# A nanobody interface with a bacterial PEGA domain-containing protein

The target was a bacterial PEGA domain-containing protein: MHHLHRFIFFSVAMVLAATSCSHVTFAPKSRQGLMLLAIPPSAQVYVDHRYWGTGIELERIPRLLPIGRHELLIVTPDHYPYYSTFTLKAHELLRRRPGLVRISEK

The starting nanobody, numbered sequentially like the target, was: QVQLVESGGGLVQAGGSLRLSCAASGFISSFAAYGWYRQAPGKEREFVAAILRIVSITYYADSVKGRFTISRDNAKNTVYLQMNSLKPEDTAVYYCAVSNGKGNMRFGDFDYWGQGTQVTVSS

Predicted structure:
Amino acid sequence: MHHLHRFIFFSVAMVLAATSCSHVTFAPKSRQGLMLLAIPPSAQVYVDHRYWGTGIELERIPRLLPIGRHELLIVTPDHYPYYSTFTLKAHELLRRRPGLVRISEK
Amino acid sequence: QVQLVESGGGLVQAGGSLRLSCAASGFISSFAAYGWYRQAPGKEREFVAAILRIVSITYYADSVKGRFTISRDNAKNTVYLQMNSLKPEDTAVYYCAVSNGKGNMRFGDFDYWGQGTQVTVSS
Repeated sequence: MHHLHRFIFFSVAMVLAATSCSHVTFAPKSRQGLMLLAIPPSAQVYVDHRYWGTGIELERIPRLLPIGRHELLIVTPDHYPYYSTFTLKAHELLRRRPGLVRISEK
Repeated sequence: QVQLVESGGGLVQAGGSLRLSCAASGFISSFAAYGWYRQAPGKEREFVAAILRIVSITYYADSVKGRFTISRDNAKNTVYLQMNSLKPEDTAVYYCAVSNGKGNMRFGDFDYWGQGTQVTVSS
């Protein structure tokens, strides 16, 4: 299991993250995360501006993140984009059911 | 707090093209959406296109899909609408808009609007 963490000693570094030289960064081990519930299978999910995957890949699956503030963006072909922020406390598994709204005829 | 100035409107023959620009000033959140709307005389304002600032994901009204392209340049706080294959029914005042809201970004609830630019398509 590869873990990418910031500013914590003795974190397991991914092989790709250990590229040697003065730029090696030890990532902190994350013990908290986000689990998305009831999102459309075709949804494209972004957290902290990074693509996480589709609704099928992420539904009911916890994903680990550092403590602190994060940003969530969910985009689908037939719903309005959904944007929200959340804050993770140590050892917290945050569950979110975003309640997307279809782009329907007005 | 946000000011929007549209430009690039004008008179064009059917089948022609125009490129609209909208320069935004003031604070614009990284999670904002830019939008284009239009309003023909005696009609309600209608959605044309939207683009997210944080990722290049776009939305189009069915009436313009395949003919219009929205794009943006975040460094310049500017959004563009490339309008190709113009038809007389595209004649309208075109408005730029910005949303800074959270939750579902419904494209009828934009927070800031420009003054509009006239597009006239002659047959």

All structures and changes in binding described here were computed, and none was measured.

## CDR3 along target residues Tyr80 to Tyr83

The first mutant of the binder was Phe31Trp/Gly103Val/Met105Trp. Phe31 had rested on target Tyr83, Gly103 had shared a backbone hydrogen bond with that tyrosine, and Met105 had shared one with target Pro81 while touching both rings. The mutant was predicted to weaken binding. No reliable binding geometry emerged, possibly because three larger side chains crowded a region where the backbones lay close together.

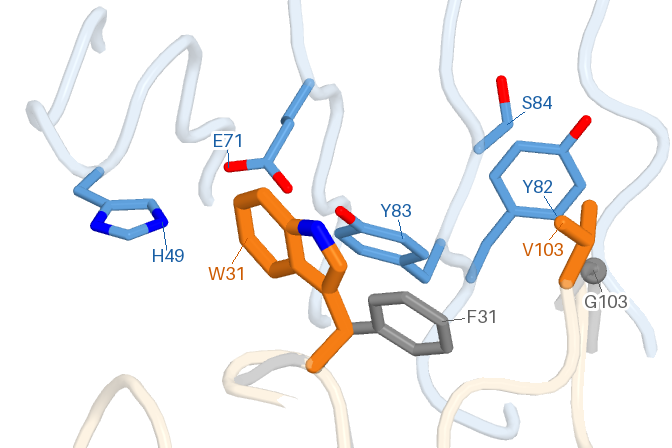
Phe31Trp/Gly103Val overlaid on the earlier pose near target Tyr82 and Tyr83, with old side chains gray, new ones orange and target residues blue. Throughout, dashed lines are the polar contacts of just the one model drawn; a bond that most other predictions lack is treated as absent in the text.

Met105Glu/Phe107Val, again made from the starting design, replaced the same methionine and a phenylalanine that lay against target Tyr80 and Pro81. It was predicted to weaken binding greatly, and its placement was uncertain. A carboxylate probably suited these rings poorly, and valine offered less surface than phenylalanine.

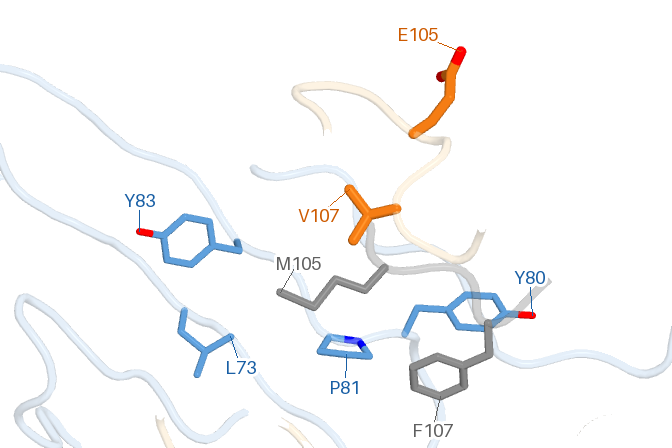
Met105Glu/Phe107Val overlaid on the earlier pose beside target Tyr80, Pro81 and Tyr83.

In Leu52Phe/Gly103Tyr/Asn104Tyr, the glycine changed along with Leu52, which touched target Leu73 and Pro81, and Asn104, which hydrogen-bonded to the backbone of target Gly99 and Val101. Binding was predicted to weaken sharply. The complex could not be modelled with confidence, perhaps because there was no room for three added rings.

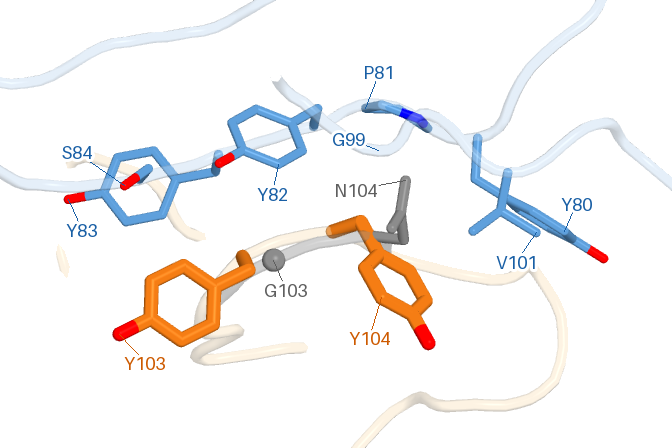
Gly103Tyr/Asn104Tyr with target Tyr82, Tyr83, Gly99 and Val101.

Arg106Ser/Phe107Ile altered two neighbours of target Tyr80, of which the arginine also reached target Val101 and the phenylalanine target Pro81. The pair was predicted to weaken binding severely. No dependable pose was found, but the smaller side chains plausibly left this surface poorly covered.

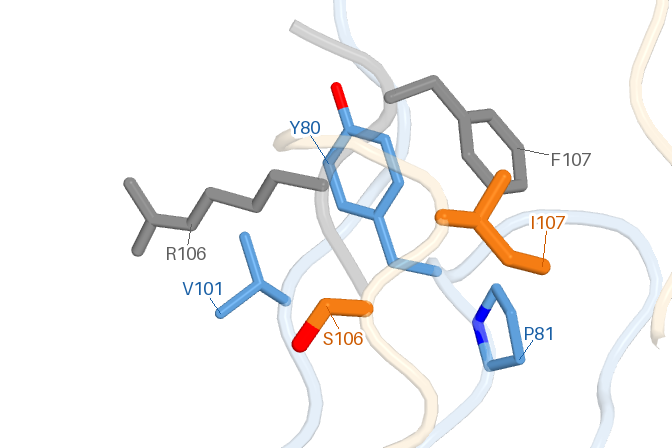
Arg106Ser/Phe107Ile overlaid on the earlier pose by target Tyr80, Pro81 and Val101.

## CDR2 near target Leu73 and Val75, and the adjoining CDR3

Ile57Tyr/Gly108Glu changed an isoleucine resting on target Val75 and a glycine with no lasting contact. It was predicted to strengthen binding greatly and became the best design so far. Tyr57 spanned target Leu73, Val75 and Pro81, while Glu108 found no regular partner. The binder shifted, Ala32 taking over from Phe31 on target Tyr83 and Arg53 forming a salt bridge with target Glu71. The ring's wider nonpolar contact was a likely contributor, although neither mutation was tested alone.

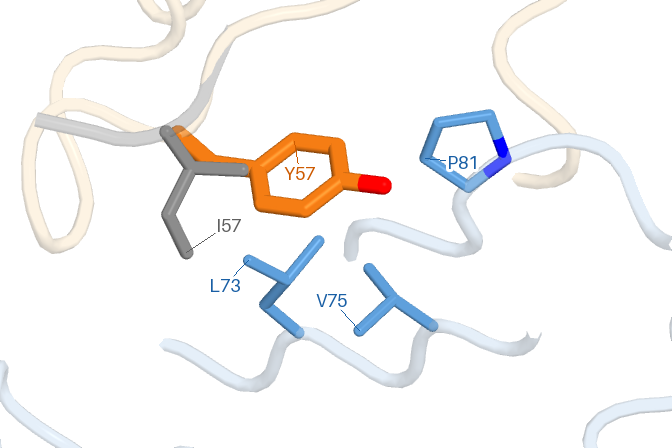
Ile57Tyr with target Leu73, Val75 and Pro81, the old binder overlaid on the new pose.

Lys102Arg/Arg106His was built on that design. Lys102 had touched target Tyr83 and hydrogen-bonded to target Thr85, close to the like charge of target Arg69, and Arg106 had leaned on target Tyr80. The mutant was predicted to weaken binding substantially. Arg102 kept only the hydrogen bond, His106 met target Tyr80 and Val101, and the salt bridge from binder Arg53 disappeared. Losses in both loops may have added up.

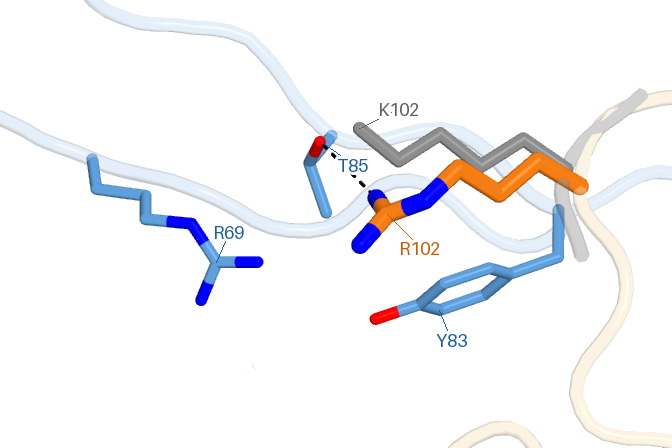
Lys102Arg beside target Arg69, Tyr83 and Thr85.

Arg53Gly/Ser56Gly/Asn104Val removed the arginine bonded to target Glu71 and Tyr83, a serine without stable contacts, and the asparagine bonded to the target backbone. A large weakening of binding was predicted, with no trustworthy pose. Two new glycines may have loosened CDR2, but the effect could not be assigned to any one mutation.

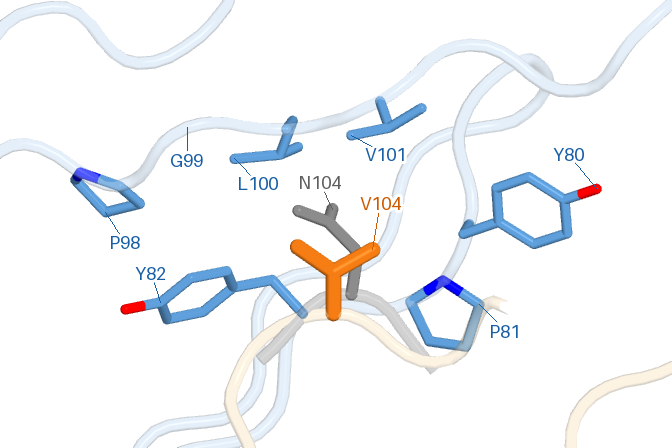
Asn104Val among target Tyr80, Gly99, Leu100 and Val101.

Ile54Glu/Tyr57Phe/Asn104Ile changed that asparagine again, took the hydroxyl from the ring over target Val75, and replaced an isoleucine touching target Tyr46, Glu71, Leu72, Leu73 and Tyr83. Together these were predicted to weaken binding markedly. The binder's position was unresolved, though a negative charge among mostly nonpolar groups and beside target Glu71 was a plausible liability.

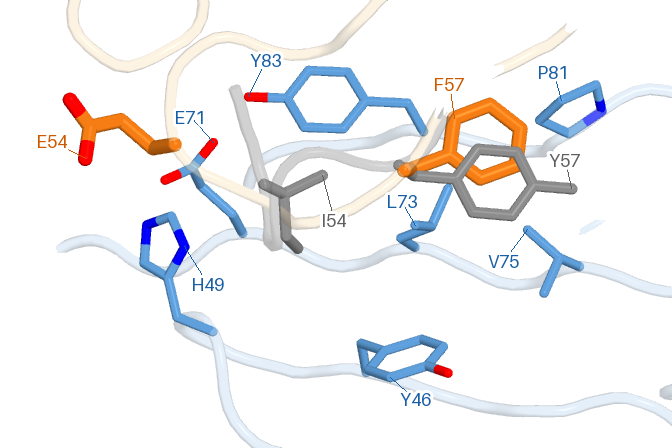
Ile54Glu/Tyr57Phe overlaid on the earlier pose near target Tyr46, Glu71, Leu73 and Val75.

## The target loops at Tyr80 and Val101

Asn104Tyr/Arg106Phe put aromatic rings in place of the asparagine against target Leu100 and Val101 and the arginine against target Tyr80. Binding was predicted to weaken greatly. No convincing complex formed in the model; rigid rings may have fitted here less readily than a small amide and a flexible chain.

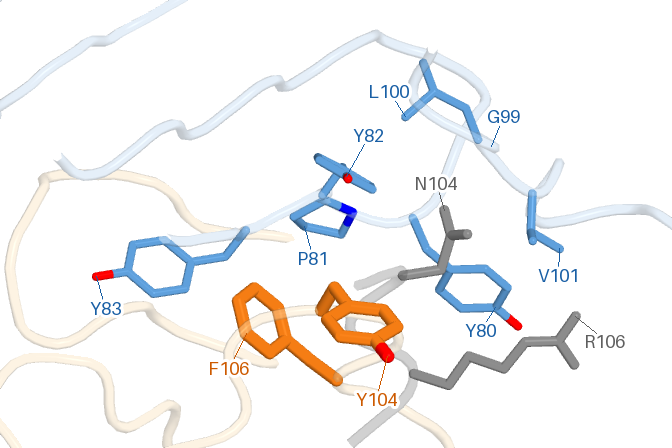
Asn104Tyr/Arg106Phe with target Tyr80, Tyr82, Leu100 and Val101.

Ala32Ile/Asn104Tyr combined the same tyrosine with enlargement of the alanine on target Tyr83. This was predicted to weaken binding. Ile32 stayed on Tyr83, and Tyr104 lay against target Tyr82 and Val101 without the asparagine's hydrogen bonds. The salt bridge to target Glu71 was also lost, suggesting that added bulk had altered how the binder sat.

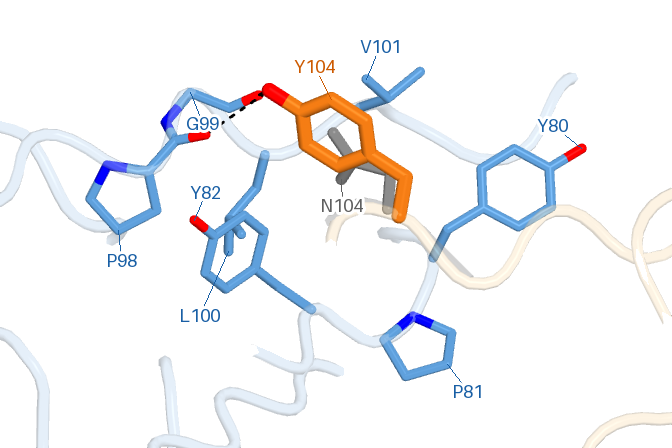
Asn104Tyr near target Tyr82, Gly99 and Val101.

Gly103Ala/Arg106His/Phe107Tyr affected residues that contacted target Tyr83, Tyr80 and Pro81, respectively. It was predicted to weaken binding severely. The binder moved, Ala103 only grazed Tyr83 with no backbone hydrogen bond, His106 touched target Tyr80 and Val101, and Tyr107 left Pro81 for Val101. Even a methyl group at binder position 103 may have disturbed the backbone pairing.

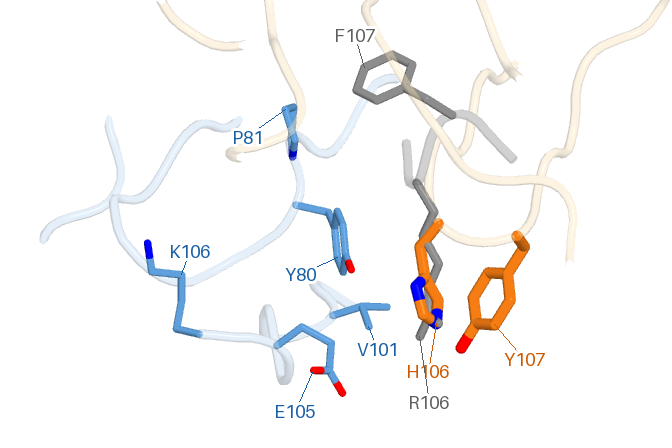
Arg106His/Phe107Tyr beside target Tyr80, Pro81 and Val101.

## Target Tyr83 and the surfaces beneath CDR2 and CDR3

Ala32Ile/Leu52Ile/Asp109Arg changed the alanine on target Tyr83, a leucine on target Leu73 and an aspartate lacking a steady partner. Predicted to strengthen binding, it became the best design so far. Ile32 remained on Tyr83, Ile52 reached both target Leu73 and Pro81, and Arg109 made no persistent contact. Binder Tyr59 gained a hydrogen bond to the backbone of target Thr76, while the salt bridge to target Glu71 vanished. Better nonpolar fit may have outweighed that loss. The result also pointed to Tyr104 as the likelier burden in Ala32Ile/Asn104Tyr.

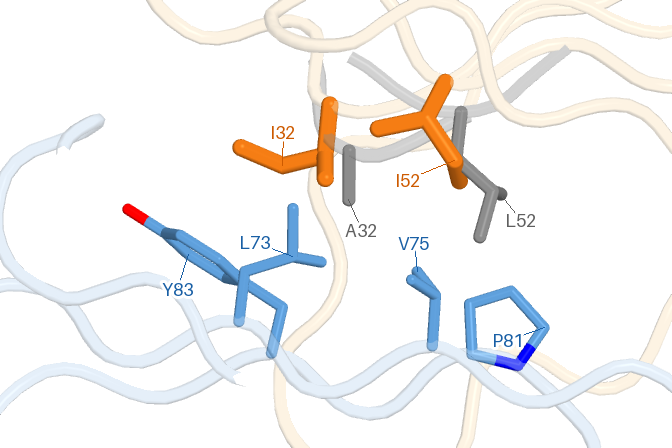
Ala32Ile/Leu52Ile with target Leu73, Pro81 and Tyr83, the old binder overlaid on the new pose.

Ile32Met/Tyr57Trp/Arg106Phe followed. Ile32 had touched target Tyr83, Tyr57 had covered target Gln44, Val75, Thr76 and Pro77, and Arg106 had spanned target Tyr80 and Val101. The combination was predicted to weaken binding sharply. Met32 and Trp57 kept the same partners, but Phe106 settled on target Tyr80 and Pro81, and binder Phe107 moved from Pro81 to Val101. This rearrangement of CDR3 was a possible cause.

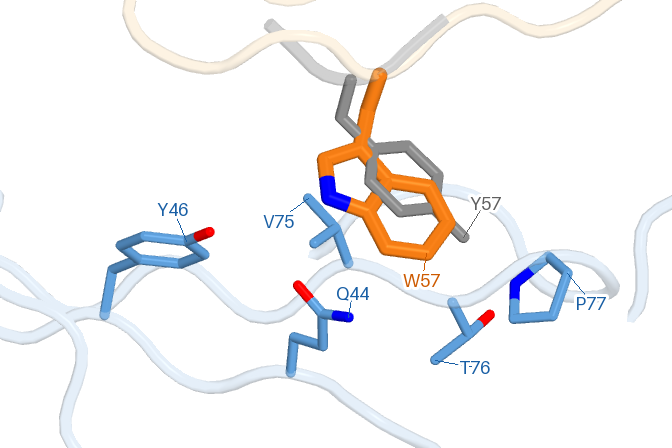
Tyr57Trp against target Gln44, Val75, Thr76 and Pro77.

Ile32Ala/Val55Gly shortened the isoleucine on target Tyr83 and a valine on target Tyr46 and Leu73. Binding was predicted to weaken greatly. Ala32 no longer held a contact and Gly55 merely brushed Tyr46, so the likely cost was lost nonpolar packing at both sites.

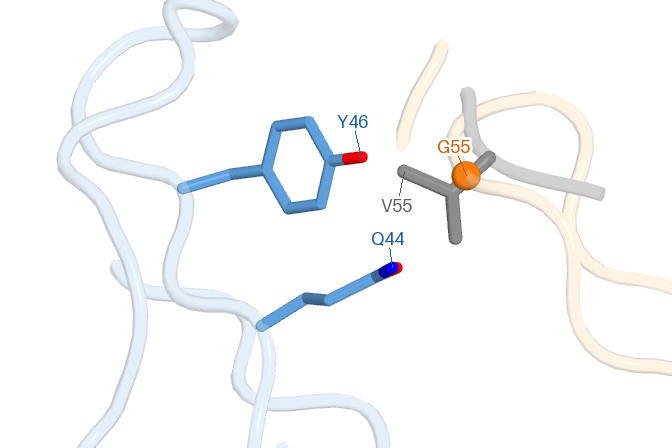
Val55Gly near target Gln44 and Tyr46, the old binder overlaid on the new pose.

Ile32Lys/Tyr57Val replaced the same isoleucine and the tyrosine over target Gln44 and Val75 to Pro77. It was predicted to leave binding essentially unchanged and was not kept. Lys32 still lay on target Tyr83, presumably through its methylene groups, while Val57 touched only Val75 and binder Tyr59 lost its hydrogen bond. The contacts did not explain why these losses were tolerated.

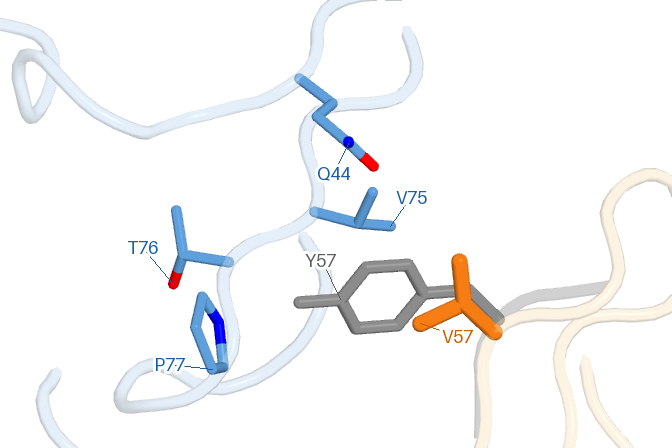
Tyr57Val with target Gln44, Val75, Thr76 and Pro77.

Tyr59His/Lys102Leu/Asn104Thr exchanged three hydrogen-bonding side chains, whose target partners were Thr76 for the tyrosine, Thr85 for the lysine, and Gly99 and Val101 for the asparagine. The mutant was predicted to weaken binding substantially. His59 lost hold of the target, including the tyrosine's packing on target Pro81 and Ile103. Leu102 touched target Tyr83 and Ser84, and Thr104 target Tyr80 and Val101, which apparently could not repay the combined losses.

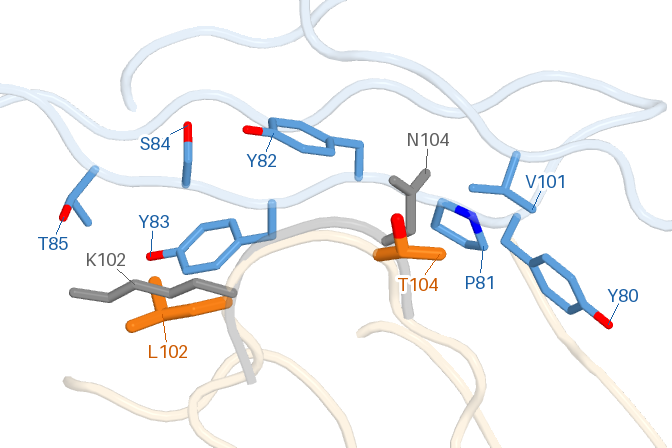
Lys102Leu/Asn104Thr beside target Tyr80, Tyr83, Ser84, Thr85 and Val101.

Ile28Thr/Asn100Arg/Asn104Val altered two residues without regular contacts and the asparagine bonded to target Gly99 and Val101. It was predicted to strengthen binding and was carried forward. Val104 nestled against target Tyr80 and Val101, Arg100 skimmed target Tyr83, and Thr28 stayed unengaged. The asparagine's hydrogen bonds were thus dispensable here, perhaps offset by nonpolar contact. Valine could not take sole credit, having also appeared in the much poorer Arg53Gly/Ser56Gly/Asn104Val.

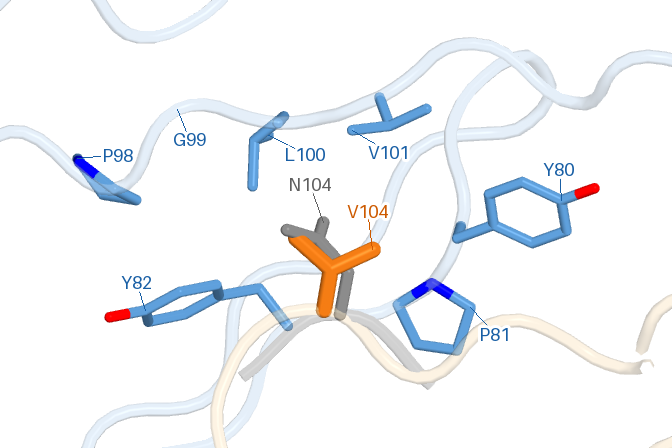
Asn104Val with target Tyr80, Gly99, Leu100 and Val101.

Ile32Tyr/Val55Ile enlarged the residues lying on target Tyr83 and on target Tyr46 and Leu73. The pair was predicted to weaken binding greatly relative to the best design so far. Yet Tyr32 added a hydrogen bond to Tyr83, and Ile55 extended to target Val75. These contacts did not account for the outcome, although crowding was conceivable.

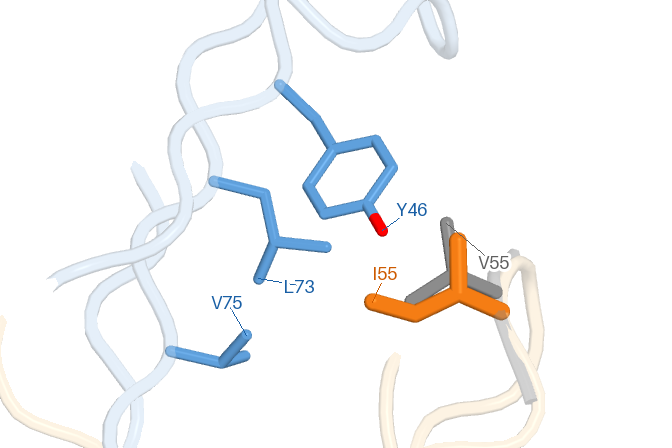
Val55Ile against target Tyr46, Leu73 and Val75.

## The whole interface

The best design overall carried Ile28Thr/Ala32Ile/Leu52Ile/Ile57Tyr/Asn100Arg/Asn104Val/Gly108Glu/Asp109Arg. Its interface was modelled with confidence, and it was predicted to bind far more strongly than the starting nanobody.

Its sequence was: QVQLVESGGGLVQAGGSLRLSCAASGFTSSFIAYGWYRQAPGKEREFVAAIIRIVSYTYYADSVKGRFTISRDNAKNTVYLQMNSLKPEDTAVYYCAVSRGKGVMRFERFDYWGQGTQVTVSS

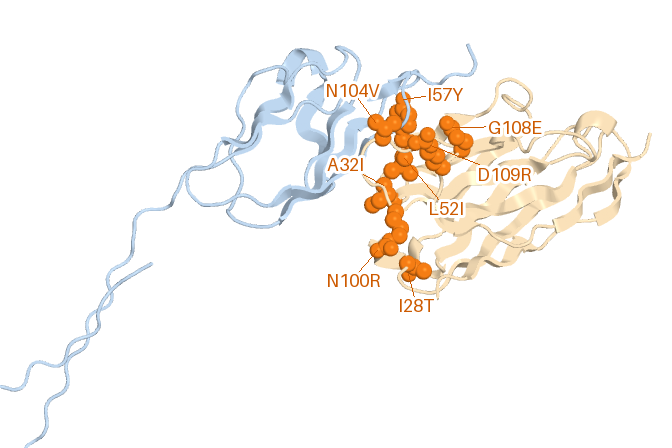
The final complex, with the target pale blue, the binder pale orange and side chains differing from the start as orange spheres.

The predictions favored a largely nonpolar interface built around paired backbones. In CDR3, Gly103 and Met105 hydrogen-bonded to the main chain of target Tyr83 and Pro81, while compact Val104, long Arg106 and aromatic Phe107 gathered around target Tyr80. In CDR2, branched aliphatic residues at 52, 54 and 55 covered target Leu73, Tyr57 lay on target Val75, and Tyr59 bonded to target Thr76. Isoleucine at binder position 32 suited target Tyr83, although lysine there was tolerated together with valine at 57.

The predictions disfavored every mutant that replaced binder Lys102, Gly103, Met105, Arg106 or Phe107, put tyrosine at 104, resized Val55, or introduced glutamate at the nonpolar contacts of 54 or 105. Because mutations always came in groups, these preferences remained inferences. Overall, the predictions favored side chains sized to the target's rings and aliphatic patches over simply adding bulk or hydrogen bonds.